Researcher: The target is sporulation initiation phosphotransferase F from Planctomycetota: MVLEYPCLLITDDDRDLRETLQEVFQPLGFRTILAANGAEAVEIVRREPVHLALLDLHMPKLSGLEAIRRVKELQSRLPCILMSAALDEDIKEEAKRAQVFSVHAKPISFRDITSVVNDAMWQTYQWS

The starting antibody Fv has heavy (HC) and light (LC) chains, each numbered sequentially: VH: QITLKESGPTLVKPTQTLTLTCTVSGFSFTGSYYNWIRQPPGKALEWLGVIFLSSITKYNAAFMSRLTITKDNSKNQVVLTMNNMDPVDTATYYCARESRDPGEPLSMYWGQGTLVTVSS VL: DIQMTQSPSSLSASVGDRVTITCKASQDIDNRLAWYQQKPGKAPKLLIYDADKRETGVPDRFSGSGYGTDFTFTISSLQPEDIATYFCQQYYEFPYTFGQGTKLEIK

Predicted structure:
Amino acid sequence: MVLEYPCLLITDDDRDLRETLQEVFQPLGFRTILAANGAEAVEIVRREPVHLALLDLHMPKLSGLEAIRRVKELQSRLPCILMSAALDEDIKEEAKRAQVFSVHAKPISFRDITSVVNDAMWQTYQWS
Amino acid sequence: QITLKESGPTLVKPTQTLTLTCTVSGFSFTGSYYNWIRQPPGKALEWLGVIFLSSITKYNAAFMSRLTITKDNSKNQVVLTMNNMDPVDTATYYCARESRDPGEPLSMYWGQGTLVTVSS
Amino acid sequence: DIQMTQSPSSLSASVGDRVTITCKASQDIDNRLAWYQQKPGKAPKLLIYDADKRETGVPDRFSGSGYGTDFTFTISSLQPEDIATYFCQQYYEFPYTFGQGTKLEIK
Repeated sequence: MVLEYPCLLITDDDRDLRETLQEVFQPLGFRTILAANGAEAVEIVRREPVHLALLDLHMPKLSGLEAIRRVKELQSRLPCILMSAALDEDIKEEAKRAQVFSVHAKPISFRDITSVVNDAMWQTYQWS
Repeated sequence: QITLKESGPTLVKPTQTLTLTCTVSGFSFTGSYYNWIRQPPGKALEWLGVIFLSSITKYNAAFMSRLTITKDNSKNQVVLTMNNMDPVDTATYYCARESRDPGEPLSMYWGQGTLVTVSS
Repeated sequence: DIQMTQSPSSLSASVGDRVTITCKASQDIDNRLAWYQQKPGKAPKLLIYDADKRETGVPDRFSGSGYGTDFTFTISSLQPEDIATYFCQQYYEFPYTFGQGTKLEIK
């Protein structure tokens, strides 16, 4: 089955960053959905076919790691990319146990995040 | 003409670190994923790991504590480093290019391989 | 890890025979399966990808089929140059895993 417009969920409590990432990815063929926190992200995955999720670690209500654990219960193969302003070995270990595709320190250039998203989409769906 | 050539030592002593270099020519180096696979004599192929376009790596859990894959886009090279070698690691080591072309999700072009012997 | 179980482990056949090799995955891998030919002292050569697609330059006598867990590789009319070991490989999830191989000999 050919995936034509994959759904990218962008989760970050920073509105400007969410909207900028949307502007980066929509021309690349993604349908984008924005979430301001982890609880919104989980509800979106529950009701919509999401193909990839970008999540910030530090968000109000529900952290990015806890949100990833919950969305993986709903869709175990959903590729998740975690971003964090503070990245240490404990966070990397937790991300590995949560089976994230990758974890990245903020700030991350749009070139770099686009490259990682493309790798995750290819690996999971052979989409490009 | 896609060409991958593995180079490095053919004899390594136990506990030493193996470094193998895969040099790629004949197409865009930066547009592909690169795998390392090994084959112990008379045994099945074993996948070691892959390096993606973004330089993200994924490793076989059996080897990940002593395995590092890196690449150098300026030299068209992919490098395998494997620490603490043991005689059971004696194998032919292959690098392989994994295609990202639409419609060909796996199209591996293998190097000729290099036999690495681990013994005293 | 996804185990790939290949049958038979060895096979002897005559020139012109139809040869069939099977590969069973321990879990559903969709169509993410490849078949390789390996001659002694040489690297594996890709024959079939996505279960049923021939790689460029591969003769029509080689074919593949299957989806999910059960996969079949066929040589419709065996030729002398087909003496080799044949492997399946899954690329559905990491680690990529290979079947143990089928050694094909000519009677």

Modeller: All structures here are modelled, so every effect on binding is a prediction, not a measurement.

Researcher: What does HC F52H do in CDR-H2?

Modeller: It ranks far lower than the start, which remains the baseline. The phenylalanine rests against target F101, D119 and Q123, whereas the histidine candidate has no reliable placement. A smaller, more polar ring probably fills that space poorly.

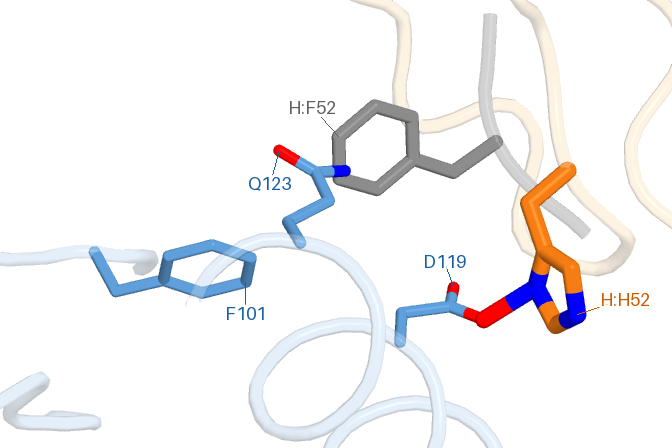
HC F52H is shown with the old side chain gray, the new one orange and target F101, D119 and Q123 blue. The close-ups each come from a single predicted structure, whose polar contacts are dashed; a bond that most other predictions lack is treated as absent in the text.

Researcher: And HC I56V, in the same loop?

Modeller: The modelled interface improves, making this the baseline. Isoleucine touches target S102, while valine also meets target F101 and V116. Being one carbon smaller may let it settle closer while staying hydrophobic.

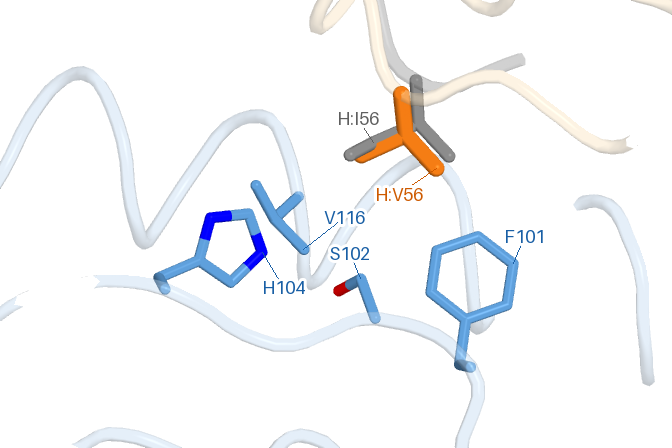
HC I56V appears with target F101, S102, H104 and V116.

Researcher: How about HC S54T in CDR-H2 with HC R100Q in CDR-H3?

Modeller: The pair is predicted to diminish binding sharply and is dropped. The serine sits against target S115 and V116 and hydrogen-bonds to target D119 through backbone and side chain; the arginine lies against target W122. The candidate cannot be placed confidently. Threonine's extra methyl might crowd the helix, but neither replacement is isolated.

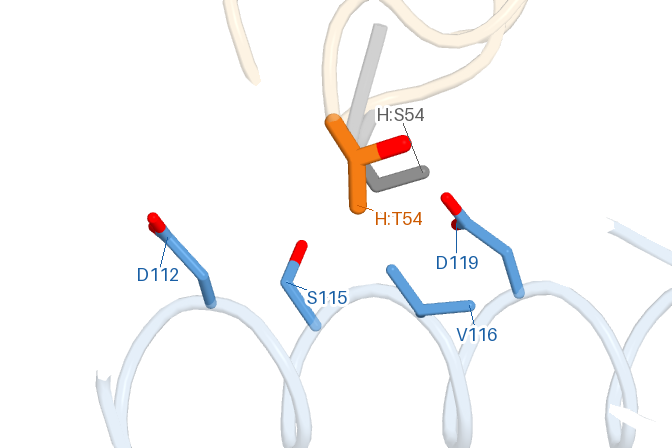
HC S54T is overlaid on the earlier pose beside target D112, S115, V116 and D119.

Researcher: What about HC Y33R in CDR-H1 with LC Y92D in CDR-L3?

Modeller: That candidate is far inferior by the score, so both tyrosines stay. HC Y33 hydrogen-bonds to target D119 and presses against it and target W122, while LC Y92 touches and hydrogen-bonds to target R77. No dependable arrangement emerges afterwards. The new charges look complementary, but perhaps cannot make up for the lost rings.

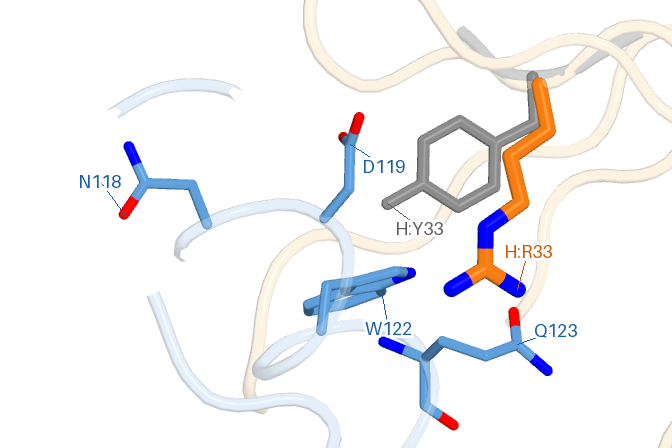
HC Y33R is overlaid on the earlier pose beside target N118, D119, W122 and Q123.

Researcher: And HC F52H together with HC S54L?

Modeller: It ranks far lower, with no trustworthy placement, and the baseline holds. Leucine lacks the hydroxyl that serine offers target D119. However, HC F52H already fares badly alone, so leucine's own effect is unknown.

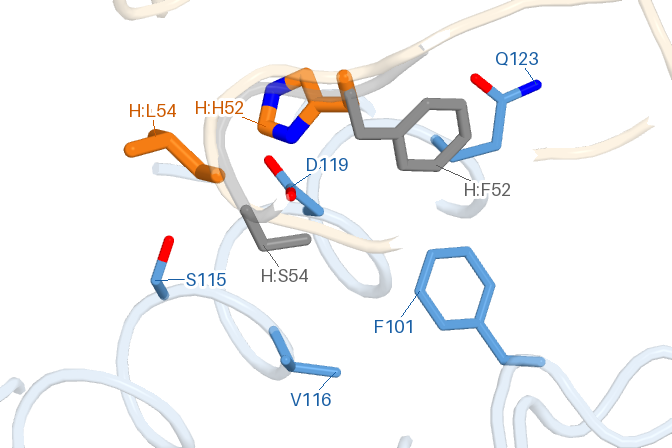
HC S54L and HC F52H are overlaid on the earlier pose beside target F101, S115, V116, D119 and Q123.

Researcher: What comes of HC R100P with LC F94L, in CDR-L3?

Modeller: They are predicted to boost binding, and both enter the baseline. Proline keeps arginine's contact with target W122, and leucine keeps phenylalanine's with target Q123, so the contacts do not explain the gain. Proline may stiffen CDR-H3, though either replacement could be responsible.

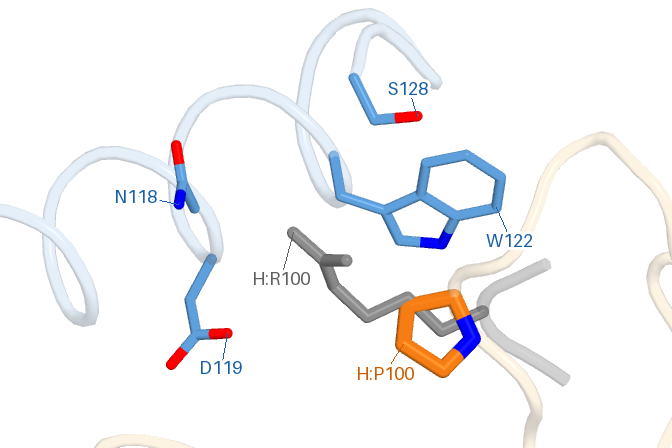
HC R100P appears with target N118, D119, W122 and S128.

Researcher: How does HC V56T fare?

Modeller: The modelled interface deteriorates greatly, so valine stays. Threonine keeps target F101 but loses target S102 and V116, and HC L106 parts from target W122. Since threonine and valine are similar in shape, the likely cause is a hydroxyl where a methyl suits the partly nonpolar surface.

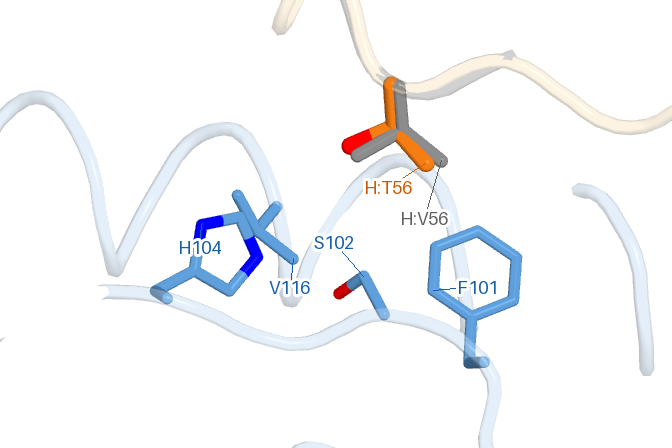
HC V56T appears with target F101, S102, H104 and V116.

Researcher: What about HC F52R?

Modeller: By the score it is far inferior, and it is set aside. The ring that meets target F101, D119 and Q123 is gone, and the complex becomes uncertain. Even with that aspartate nearby, a flexible cation seems a poor substitute for a flat, nonpolar group.

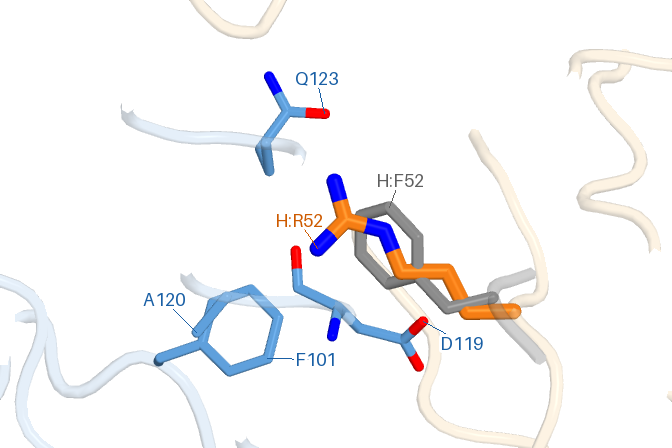
HC F52R is overlaid on the earlier pose beside target F101, D119, A120 and Q123.

Researcher: And HC F52Y with LC N31D, in CDR-L1?

Modeller: This candidate ranks far lower and lacks a reliable placement, leaving the baseline unchanged. LC N31 has no stable target contact, so suspicion falls on the added hydroxyl, which may not fit among target F101, D119 and Q123. The new LC charge could also matter.

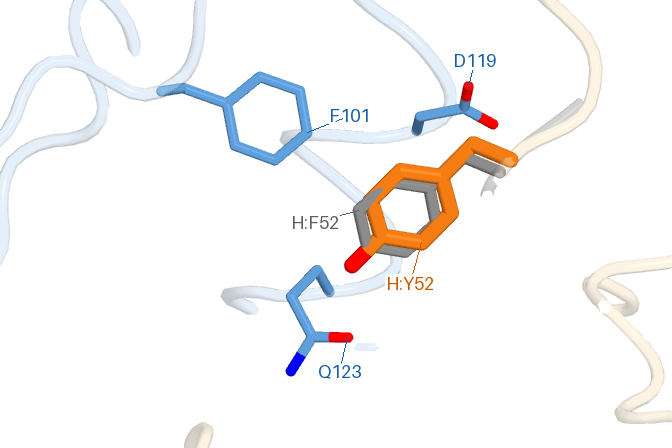
HC F52Y is overlaid on the earlier pose beside target F101, D119 and Q123.

Researcher: What does HC L106F do in CDR-H3?

Modeller: It is predicted to diminish binding and is not kept. Leucine leans on target W122, but phenylalanine finds no lasting contact. HC P102 also loses that tryptophan, and HC L53 loses its backbone hydrogen bond to target D119. New hydrogen bonds, from HC E98 to target W122 and from LC R32 to the backbone of target Y125, apparently do not compensate. The bulkier ring may displace the loop.

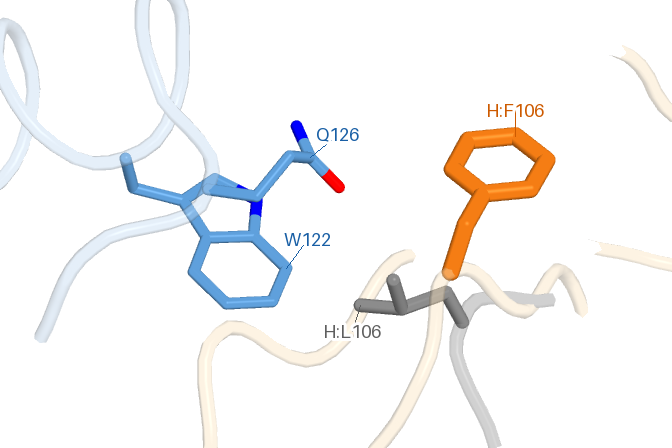
HC L106F appears with target W122 and Q126.

Researcher: And HC Y34F, in CDR-H1, with HC L106P?

Modeller: The pair is superior by the score and becomes the baseline. Neither residue at HC 34 steadily touches the target, and proline gives up leucine's contact with target W122, so contacts offer no explanation. Either replacement might act through loop shape.

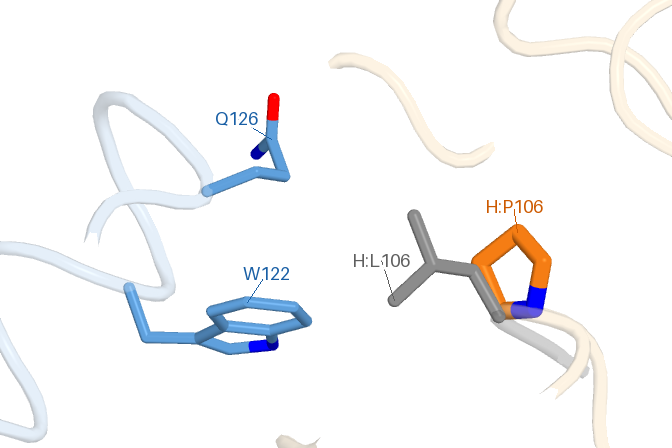
HC L106P appears with target W122 and Q126.

Researcher: How about HC L53S in CDR-H2 with HC E98M in CDR-H3?

Modeller: The modelled interface improves, and both are carried forward. Serine only grazes target S115 and D119, without leucine's backbone hydrogen bond to the latter. Methionine lies against target W122, whereas glutamate has no stable contact. HC P106 now meets that tryptophan as HC P102 leaves it. The HC P100 backbone gains a hydrogen bond to target S128, and LC R32 gains one to the backbone of target Y125. Nonpolar cover for the tryptophan is a plausible cause, but the two effects cannot be separated.

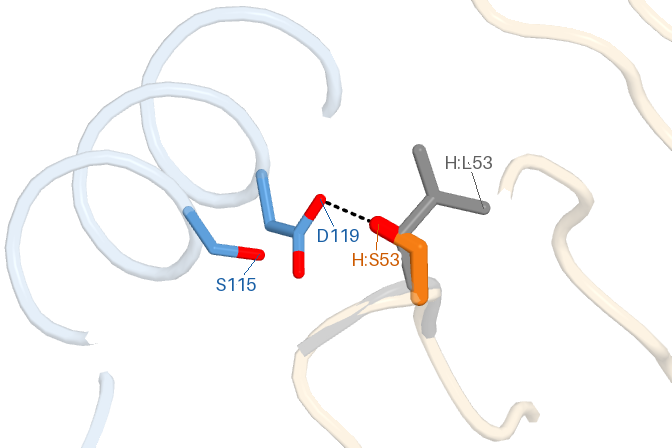
HC L53S appears with target S115 and D119.

Researcher: What happens with LC Y92E?

Modeller: It ranks about level, so the baseline keeps tyrosine. Packing and hydrogen bonds with target R77 give way to glancing contacts with target R77, Q123 and Q126, and HC P106 loses target W122. The contacts do not explain why this costs so little.

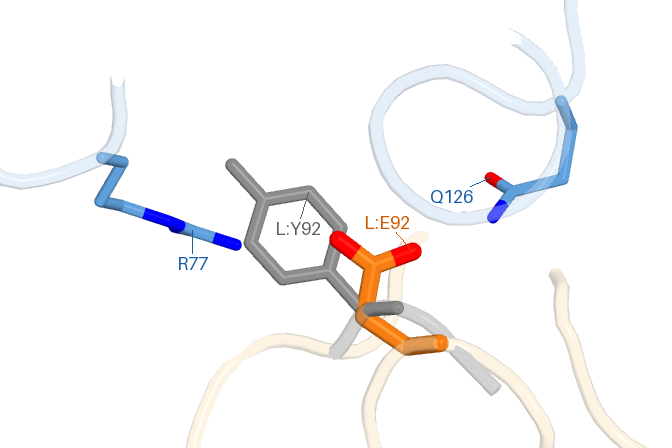
LC Y92E appears with target R77 and Q126.

Researcher: And HC V56D with LC Y92W?

Modeller: The modelled interface deteriorates severely, and neither is adopted. Aspartate trades valine's packing against target F101, S102 and V116 for hydrogen bonds to target S102 and H104. Tryptophan still touches target R77 but loses the hydrogen bonds. The result for HC V56T suggests that polarity at HC 56 is costly, although tryptophan may contribute.

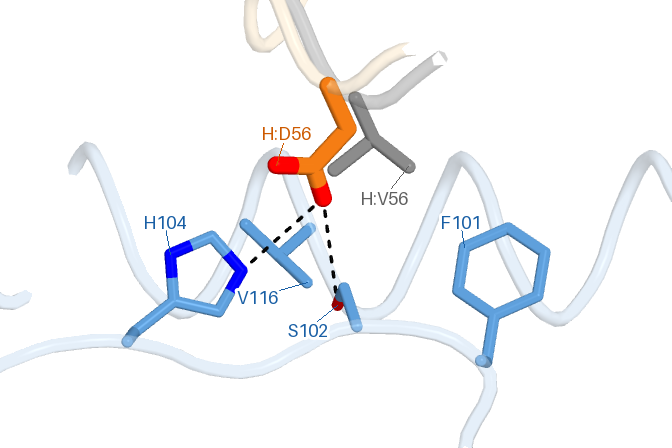
HC V56D appears with target F101, S102, H104 and V116.

Researcher: What about HC M98F with HC P100N?

Modeller: Together they are predicted to diminish binding, so the baseline stands. Phenylalanine loses methionine's contact with target W122. Asparagine only brushes that ring and lacks proline's backbone hydrogen bond to target S128, while LC Y96 stops packing against target Q123. A looser fit around the tryptophan is the likely cause, from either replacement or both.

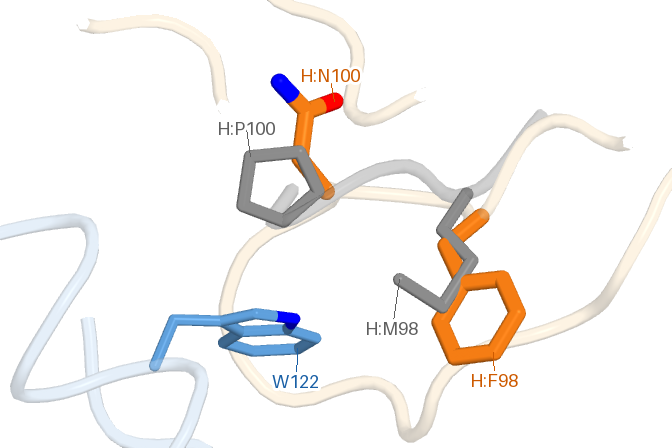
HC P100N and HC M98F appear with target W122.

Researcher: Which design is best overall?

Modeller: The one carrying HC Y34F, L53S, I56V, E98M, R100P and L106P, plus LC F94L. It ranks far higher than the start, with a confidently predicted interface. Its sequence is: VH: QITLKESGPTLVKPTQTLTLTCTVSGFSFTGSYFNWIRQPPGKALEWLGVIFSSSVTKYNAAFMSRLTITKDNSKNQVVLTMNNMDPVDTATYYCARMSPDPGEPPSMYWGQGTLVTVSS VL: DIQMTQSPSSLSASVGDRVTITCKASQDIDNRLAWYQQKPGKAPKLLIYDADKRETGVPDRFSGSGYGTDFTFTISSLQPEDIATYFCQQYYELPYTFGQGTKLEIK

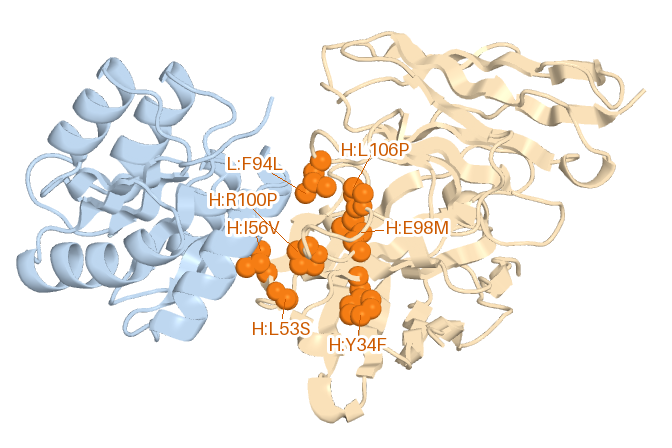
The whole final complex shows the target pale blue, the binder pale orange and side chains differing from the start as orange spheres.

Researcher: What does this target want from a binder?

Modeller: The predictions favor neutral hydrogen-bond donors around target D119, supplied by HC Y33 and HC S54, beside closely fitted nonpolar groups. The clearest preferences are phenylalanine at HC 52 and valine at HC 56, both against target F101, whose backbone hydrogen-bonds to HC K58.

Around target W122 they favor methionine at HC 98 and prolines at HC 100 and 106, although each arrives with another replacement. LC L94 and LC Y96 meet target Q123, and LC R32 hydrogen-bonds to target Y125 and Q126. LC Y92 engages target R77, though glutamate there does about as well.

The predictions argue against polar or charged groups at HC 52 and 56, and against phenylalanine at HC 106. Paired replacements also suggest caution about enlarging HC S54, putting a charge at HC 33 or adding a ring at HC 98. Here, a nearby opposite charge or an extra hydrogen bond seems a poor reason to give up good packing.